The target was putative ankyrin repeat protein RBE_1215 from Rickettsia bellii.

Target sequence: MINLLRLVVYEKGIPLTYEEWDGGNALHVACGAGGSLKMVKFLVENNILTNIHKKSEKFGDTPLTLAISYDHHDIVDYFKQKFNITSVTLKDLDVIIDRVKANYRRYYNIKKYYENQSKK

Starting minibinder sequence: MRLRVVDPYRRVPPDKIEEVRERMEEVARSVDSEVFLARFELDGRIARVLVDKDDRTVLVVRFEDA

Computed backbone of the complex, before any changes:
Amino acid sequence: MINLLRLVVYEKGIPLTYEEWDGGNALHVACGAGGSLKMVKFLVENNILTNIHKKSEKFGDTPLTLAISYDHHDIVDYFKQKFNITSVTLKDLDVIIDRVKANYRRYYNIKKYYENQSKK
Amino acid sequence: MRLRVVDPYRRVPPDKIEEVRERMEEVARSVDSEVFLARFELDGRIARVLVDKDDRTVLVVRFEDA
Repeated sequence: MINLLRLVVYEKGIPLTYEEWDGGNALHVACGAGGSLKMVKFLVENNILTNIHKKSEKFGDTPLTLAISYDHHDIVDYFKQKFNITSVTLKDLDVIIDRVKANYRRYYNIKKYYENQSKK
Repeated sequence: MRLRVVDPYRRVPPDKIEEVRERMEEVARSVDSEVFLARFELDGRIARVLVDKDDRTVLVVRFEDA
């Protein structure tokens, strides 16, 4: 049983084996909705999680493609500089396109809802 | 400091979001770092979060059985 404050708090200068208890997902989430460059820098610069090309199990998203998909220009620029990336690959674009297709259906349904509201 | 919990994948039940916020506000007062990771138990499951104190955000990373 983990107590209320059974915290593993990773701060500057603590051990870097986060992969062992997170499965490597924290960098993905930091690049998505609600994430930030500061969170990404914390993970990368402390060598907690550095694989910006690691594919998630469900959708094959990578930290890089998530940052692109969520329009985090600052995170994308950081990755390009830190990891010497000169271009987005065709594989990265395919992942982004698949996410766009899923979002299109969602936005289309939202639009239909409000069209019905305006017909009053 | 008032933190906002962001749970993009809806991993934490909505009725437990306030408890996550409260716990991380308490932790944030004692942690010196601007950004930190935290792992804690909530309802027999393990929550893992990233906290950015400047942005006042608790980002839910995982929430699963212990």

All structures here were computed, and the effects on binding were estimated from them without experimental testing.

## Candidate 1: position 34

E34D left predicted affinity about the same, so the starting design remained the incumbent. The binder's loop residue Glu34 had lain against target Lys38 and formed a salt bridge with it. Aspartate, one methylene shorter, lost the packing but kept the charge pair, suggesting that the extra length mattered little.

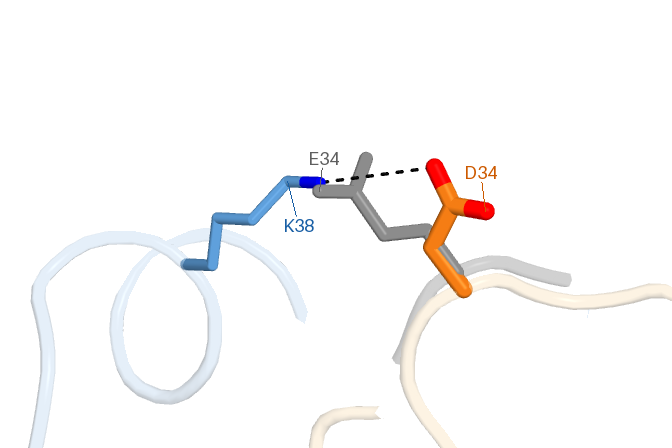
E34D beside target Lys38, with the old side chain gray, the new one orange and the target blue. In every panel, a dashed line is a polar contact in that particular model; the text counts only contacts that most of the models share.

## Candidate 2: positions 50 and 57

L50M+T57H was predicted to bind more weakly and was dropped. On the binder's third strand, Leu50 had touched a hydrophobic patch of target Met39, Phe42 and Leu43, whereas methionine missed Phe42. On the fourth strand, His57 retained threonine's contact with Met39 and added a hydrogen bond to the target's Gly34 backbone. Branched leucine may have fitted the patch better, but the pose shifted and neither edit was tested alone.

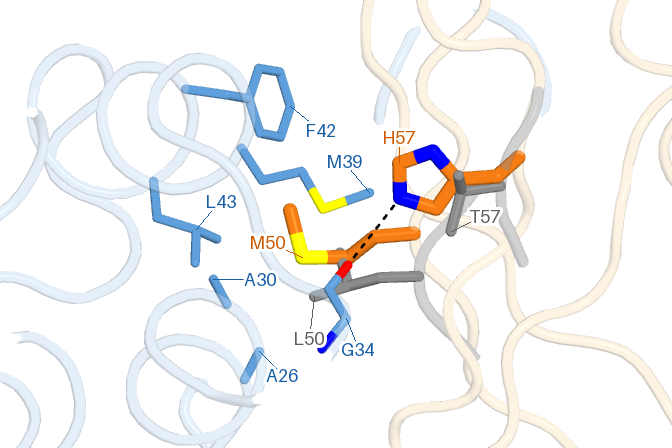
L50M+T57H with target Gly34, Met39, Phe42 and Leu43.

## Candidate 3: position 52

D52S raised predicted affinity and gave a new incumbent. Asp52, on the binder's third strand, had hydrogen bonded to target Ser36 and touched Met39; serine kept only the latter contact. The binder shifted, its Asp55 taking over the bond to Ser36 and its Asp54 settling against target Lys38, while its Glu34 lost the salt bridge and its Arg48 left target Trp21. Removing a charge beside hydrophobic Met39 may have helped.

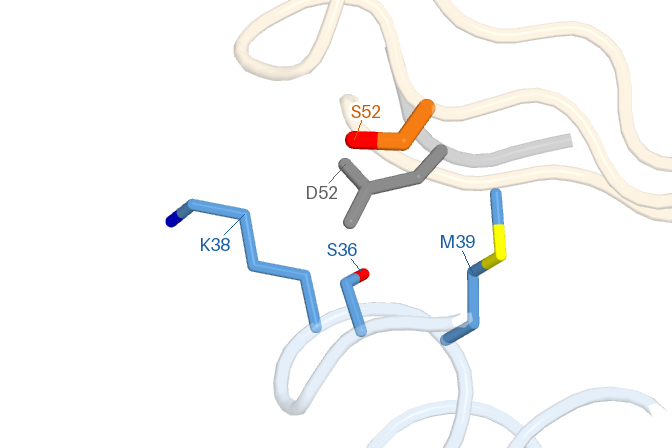
D52S among target Ser36, Lys38 and Met39.

## Candidate 4: positions 39 and 48

R39I+R48D was slightly more likely to bind, by the model, and both edits were carried forward. On the binder's second strand, Arg39 had only grazed target Leu7. Ile39 rested against target Tyr10 and made a main-chain hydrogen bond with Val8. Binder position 48 went from no stable contact to brushing target Tyr18. Isoleucine favors extended strands and plausibly supported the backbone pairing, though the two contributions could not be separated.

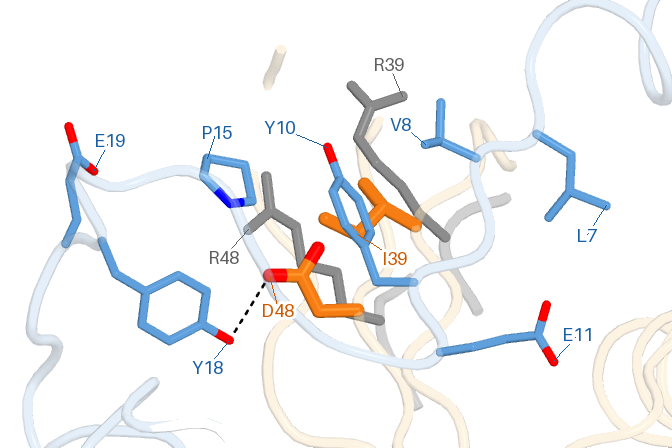
R39I+R48D with target Leu7, Val8, Tyr10 and Tyr18.

## Candidate 5: positions 22, 23 and 57

E22R+R23L+T57K made no appreciable difference to predicted binding, and the incumbent stayed. In the binder's first helix, position 22 had no lasting contact either way, while Leu23 reached target Ile2, which arginine had not. Binder Lys57 kept the contact with target Met39 and added a hydrogen bond to the Gly34 backbone. The contacts did not explain why these additions brought no gain.

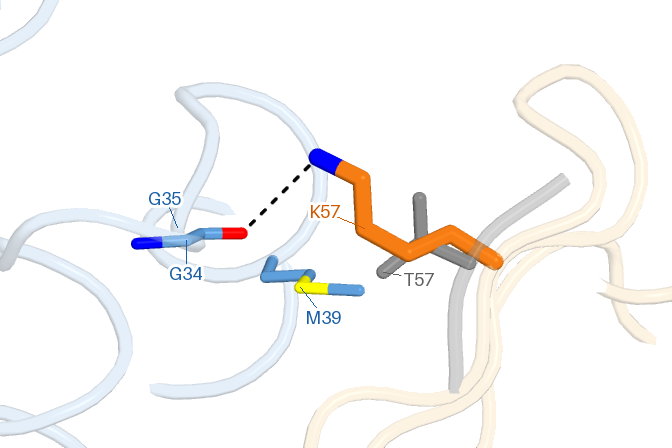
T57K near target Gly34, Gly35 and Met39.

## Candidate 6: positions 37, 57 and 61

L37A+T57K+V61T was predicted to bind slightly more tightly and became the incumbent. Like leucine before it, binder Ala37 paired with the backbone of target Tyr10 and touched Phe42, but it traded packing against Tyr10 for Leu16. Binder Lys57 again bonded to target Gly34, this time leaving Met39. Thr61, on the binder's fourth strand, lost a backbone hydrogen bond to target Trp21, kept Ala26 and added Val29. No single exchange could be credited.

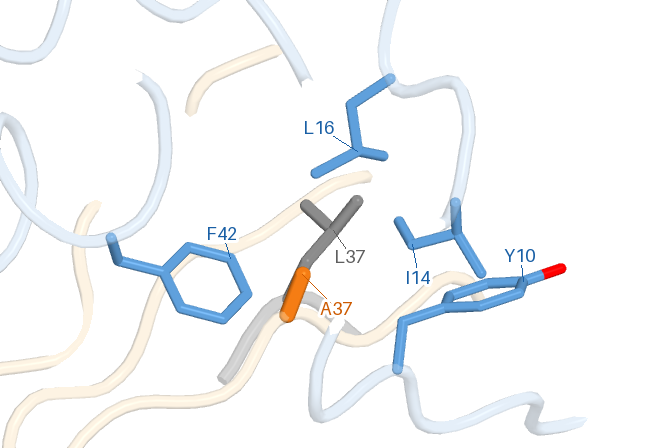
L37A with target Tyr10, Ile14, Leu16 and Phe42.

## Candidate 7: positions 16, 34 and 55

With K16R+E34D+D55E, predicted affinity was essentially unchanged, and the set was not kept. Binder position 16 remained out of steady contact. In the binder's loops, Asp34 replaced packing against target Lys38 with a salt bridge, and Glu55 reached Lys38 while preserving the bond to target Ser36. Binder Ser52 and Asp54 lost packing, so gains and losses may have cancelled.

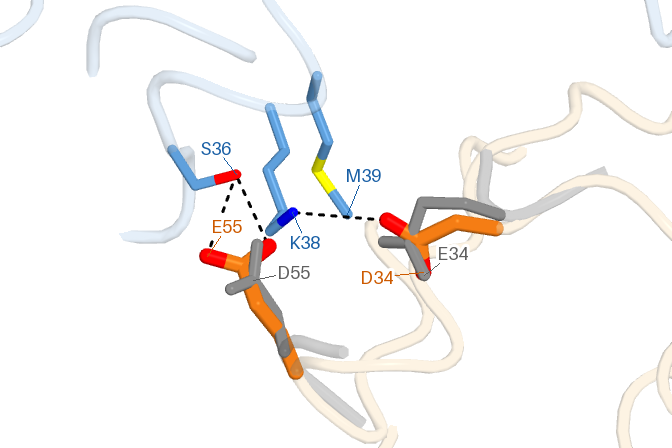
D55E+E34D around target Ser36, Lys38 and Met39.

## Candidate 8: position 31

V31T was expected neither to help nor to hurt, leaving the incumbent in place. The binder's loop valine had leaned on target Glu11, and the similarly shaped threonine hydrogen bonded to it instead. An exposed hydrogen bond competes with water, which may be why it earned so little.

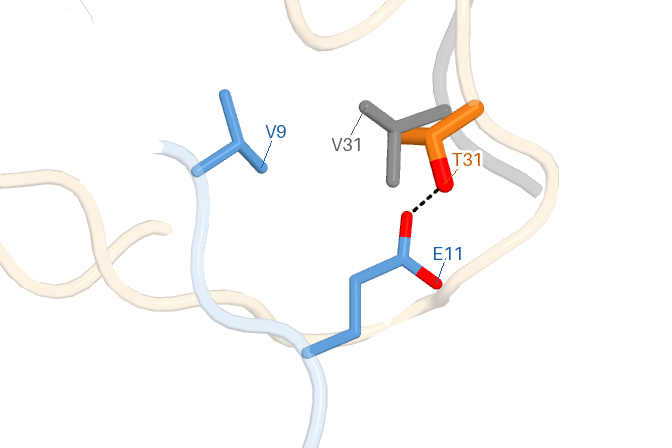
V31T beside target Val9 and Glu11.

## Candidate 9: position 24

M24F was about as likely to bind as the incumbent, by the model, and was set aside. Met24 in the binder's helix had skimmed target Leu7, and phenylalanine merely skimmed Leu4. The position seemed too peripheral for an aromatic ring to bury much target surface.

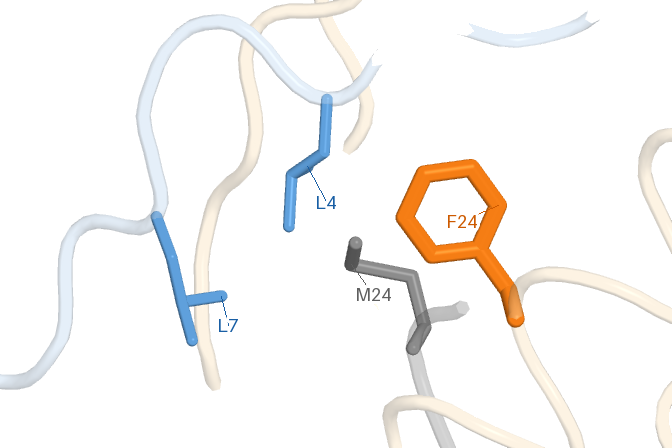
M24F with target Leu4 and Leu7.

## Candidate 10: positions 19, 23, 31 and 55

E19D+R23L+V31T+D55E gave slightly higher predicted affinity, and all four edits were adopted. Binder helix positions 19 and 23, previously without steady partners, both met target Ile2, while nearby Val27 moved from target Val9 to Leu4 and Leu7. Binder position 31 left target Glu11 for faint contacts with Leu7 and Val9, and the longer Glu55 kept target Ser36 while adding Lys38.

Better coverage of the target's hydrophobic N-terminal segment was a plausible cause. However, R23L, V31T and D55E had each appeared in neutral candidates, and E19D was never isolated.

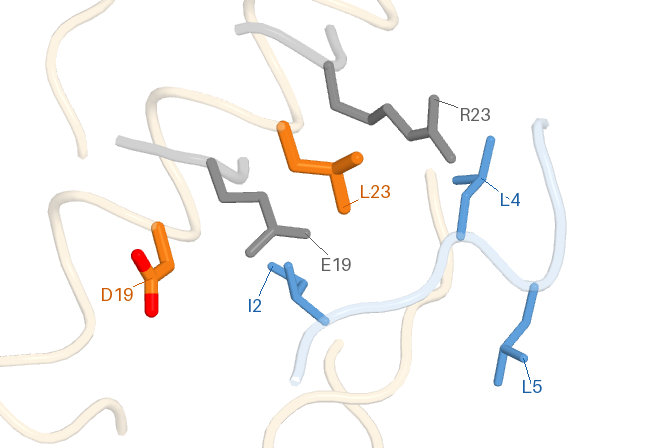
R23L+E19D with target Ile2, Leu4 and Leu5.

## Candidate 11: positions 42 and 43

L42Y+D43W was predicted to bind far more weakly and was rejected. At the end of the binder's second strand, Leu42 had contacted target Ile2, and the adjoining loop residue Asp43 had hydrogen bonded to the backbone of target Met1. With the two aromatics, the binder could not be placed reliably, so there were no new contacts to trust. The bulk of one or both may have disrupted pairing with the target's N-terminus.

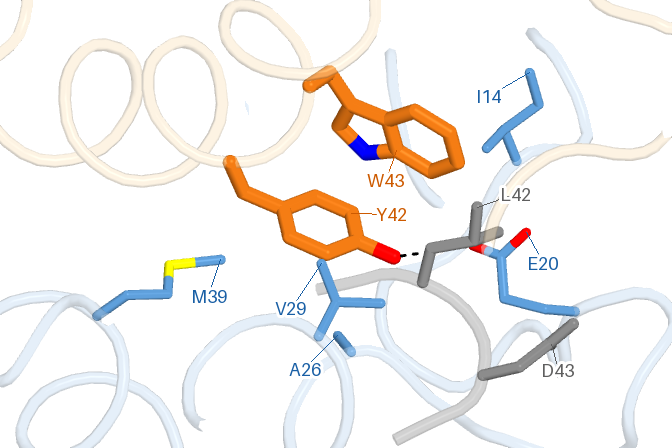
L42Y+D43W, with the old binder laid onto the new pose, and target Ile14, Glu20, Ala26, Val29 and Met39.

## Candidate 12: position 16

K16R alone left predicted binding level and was not retained. The binder's helical Lys16 had no stable partner, and arginine only brushed target Met1 and Ile2, consistent with a charge-preserving swap at the rim of the interface.

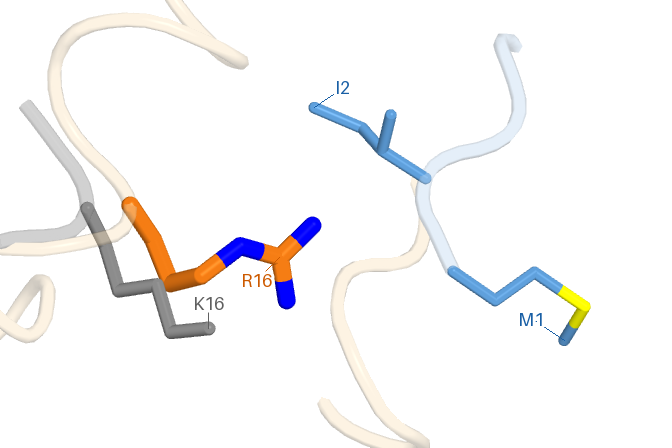
K16R near target Met1 and Ile2.

## Candidate 13: positions 61 and 62

T61V+R62F was predicted to bind about as tightly as the incumbent, which stood. Binder Val61 touched target Ala26 and Val29 just as threonine had, suggesting that shape mattered more there than the hydroxyl. Binder Phe62 kept arginine's contact with target Tyr18 and added Glu19, an acidic neighbor with little to offer a nonpolar ring.

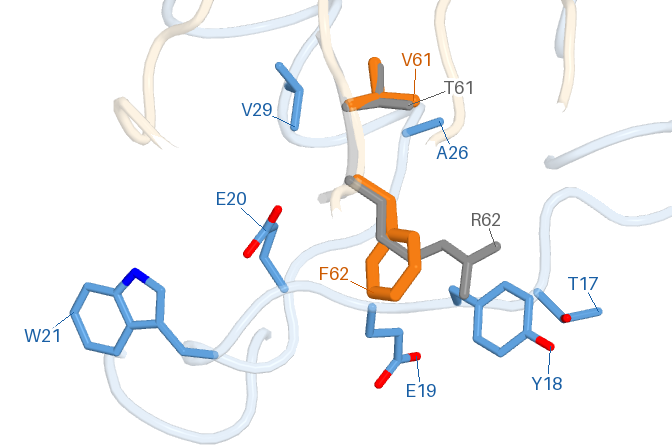
T61V+R62F with target Tyr18, Glu19, Ala26 and Val29.

## Candidate 14: positions 2, 10, 22 and 54

R2H+R10G+E22R+D54E had no clear effect on predicted affinity and was not carried forward. Binder positions 2, 10 and 22 lacked steady target contacts before and after. In a binder loop, Glu54 reproduced aspartate's packing and salt bridge with target Lys38, so either acid appeared to serve.

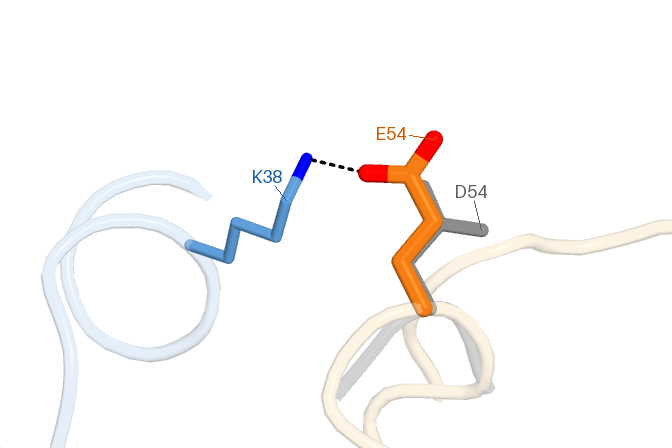
D54E beside target Lys38.

## The best design

Candidate 10 was the best overall, with the sequence: MRLRVVDPYRRVPPDKIEDVRELMEEVARSTDSEVFAAIFELDGRIADVLVSKDERKVLVTRFEDA

It carried E19D+R23L+V31T+L37A+R39I+R48D+D52S+D55E+T57K+V61T. Its predicted affinity was far higher than the starting design's, although confidence in the modelled interface was only moderate.

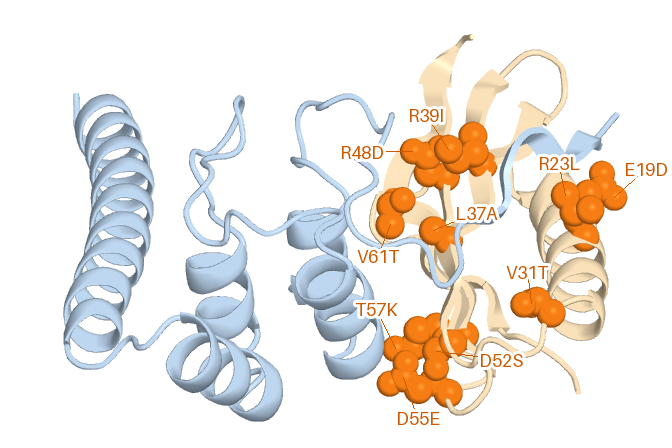
The final complex, with the target pale blue, the binder pale orange and side chains that differ from the start as orange spheres.

## What the target wanted

The predictions favored a binder whose second strand paired with the target's N-terminal segment, through the backbones of binder Ala37, Ile39, Glu41 and the adjoining Asp43. The register moved between models, so the exact partners were uncertain. Nonpolar side chains covered this segment, with binder Leu23, Phe40 and Leu42 against target Ile2, and binder Val27 and Phe36 against target Leu7.

On the target's helices, the models favored aliphatic side chains: binder Val35, Leu50 and Leu59 over target Val29, Met39, Phe42 and Leu43, with threonine or valine at binder position 61. At the border, they preferred neutral serine to aspartate at binder position 52, the only gain traced to a single edit. Acids of either length at binder positions 34, 54 and 55 suited target Lys38 and Ser36, and binder Lys57 offered a hydrogen bond donor to the backbone of target Gly34 and Gly35.

Swaps at the rim generally did little. The predictions argued against combining methionine at binder position 50 with histidine at 57, and most strongly against placing large aromatics together at 42 and 43.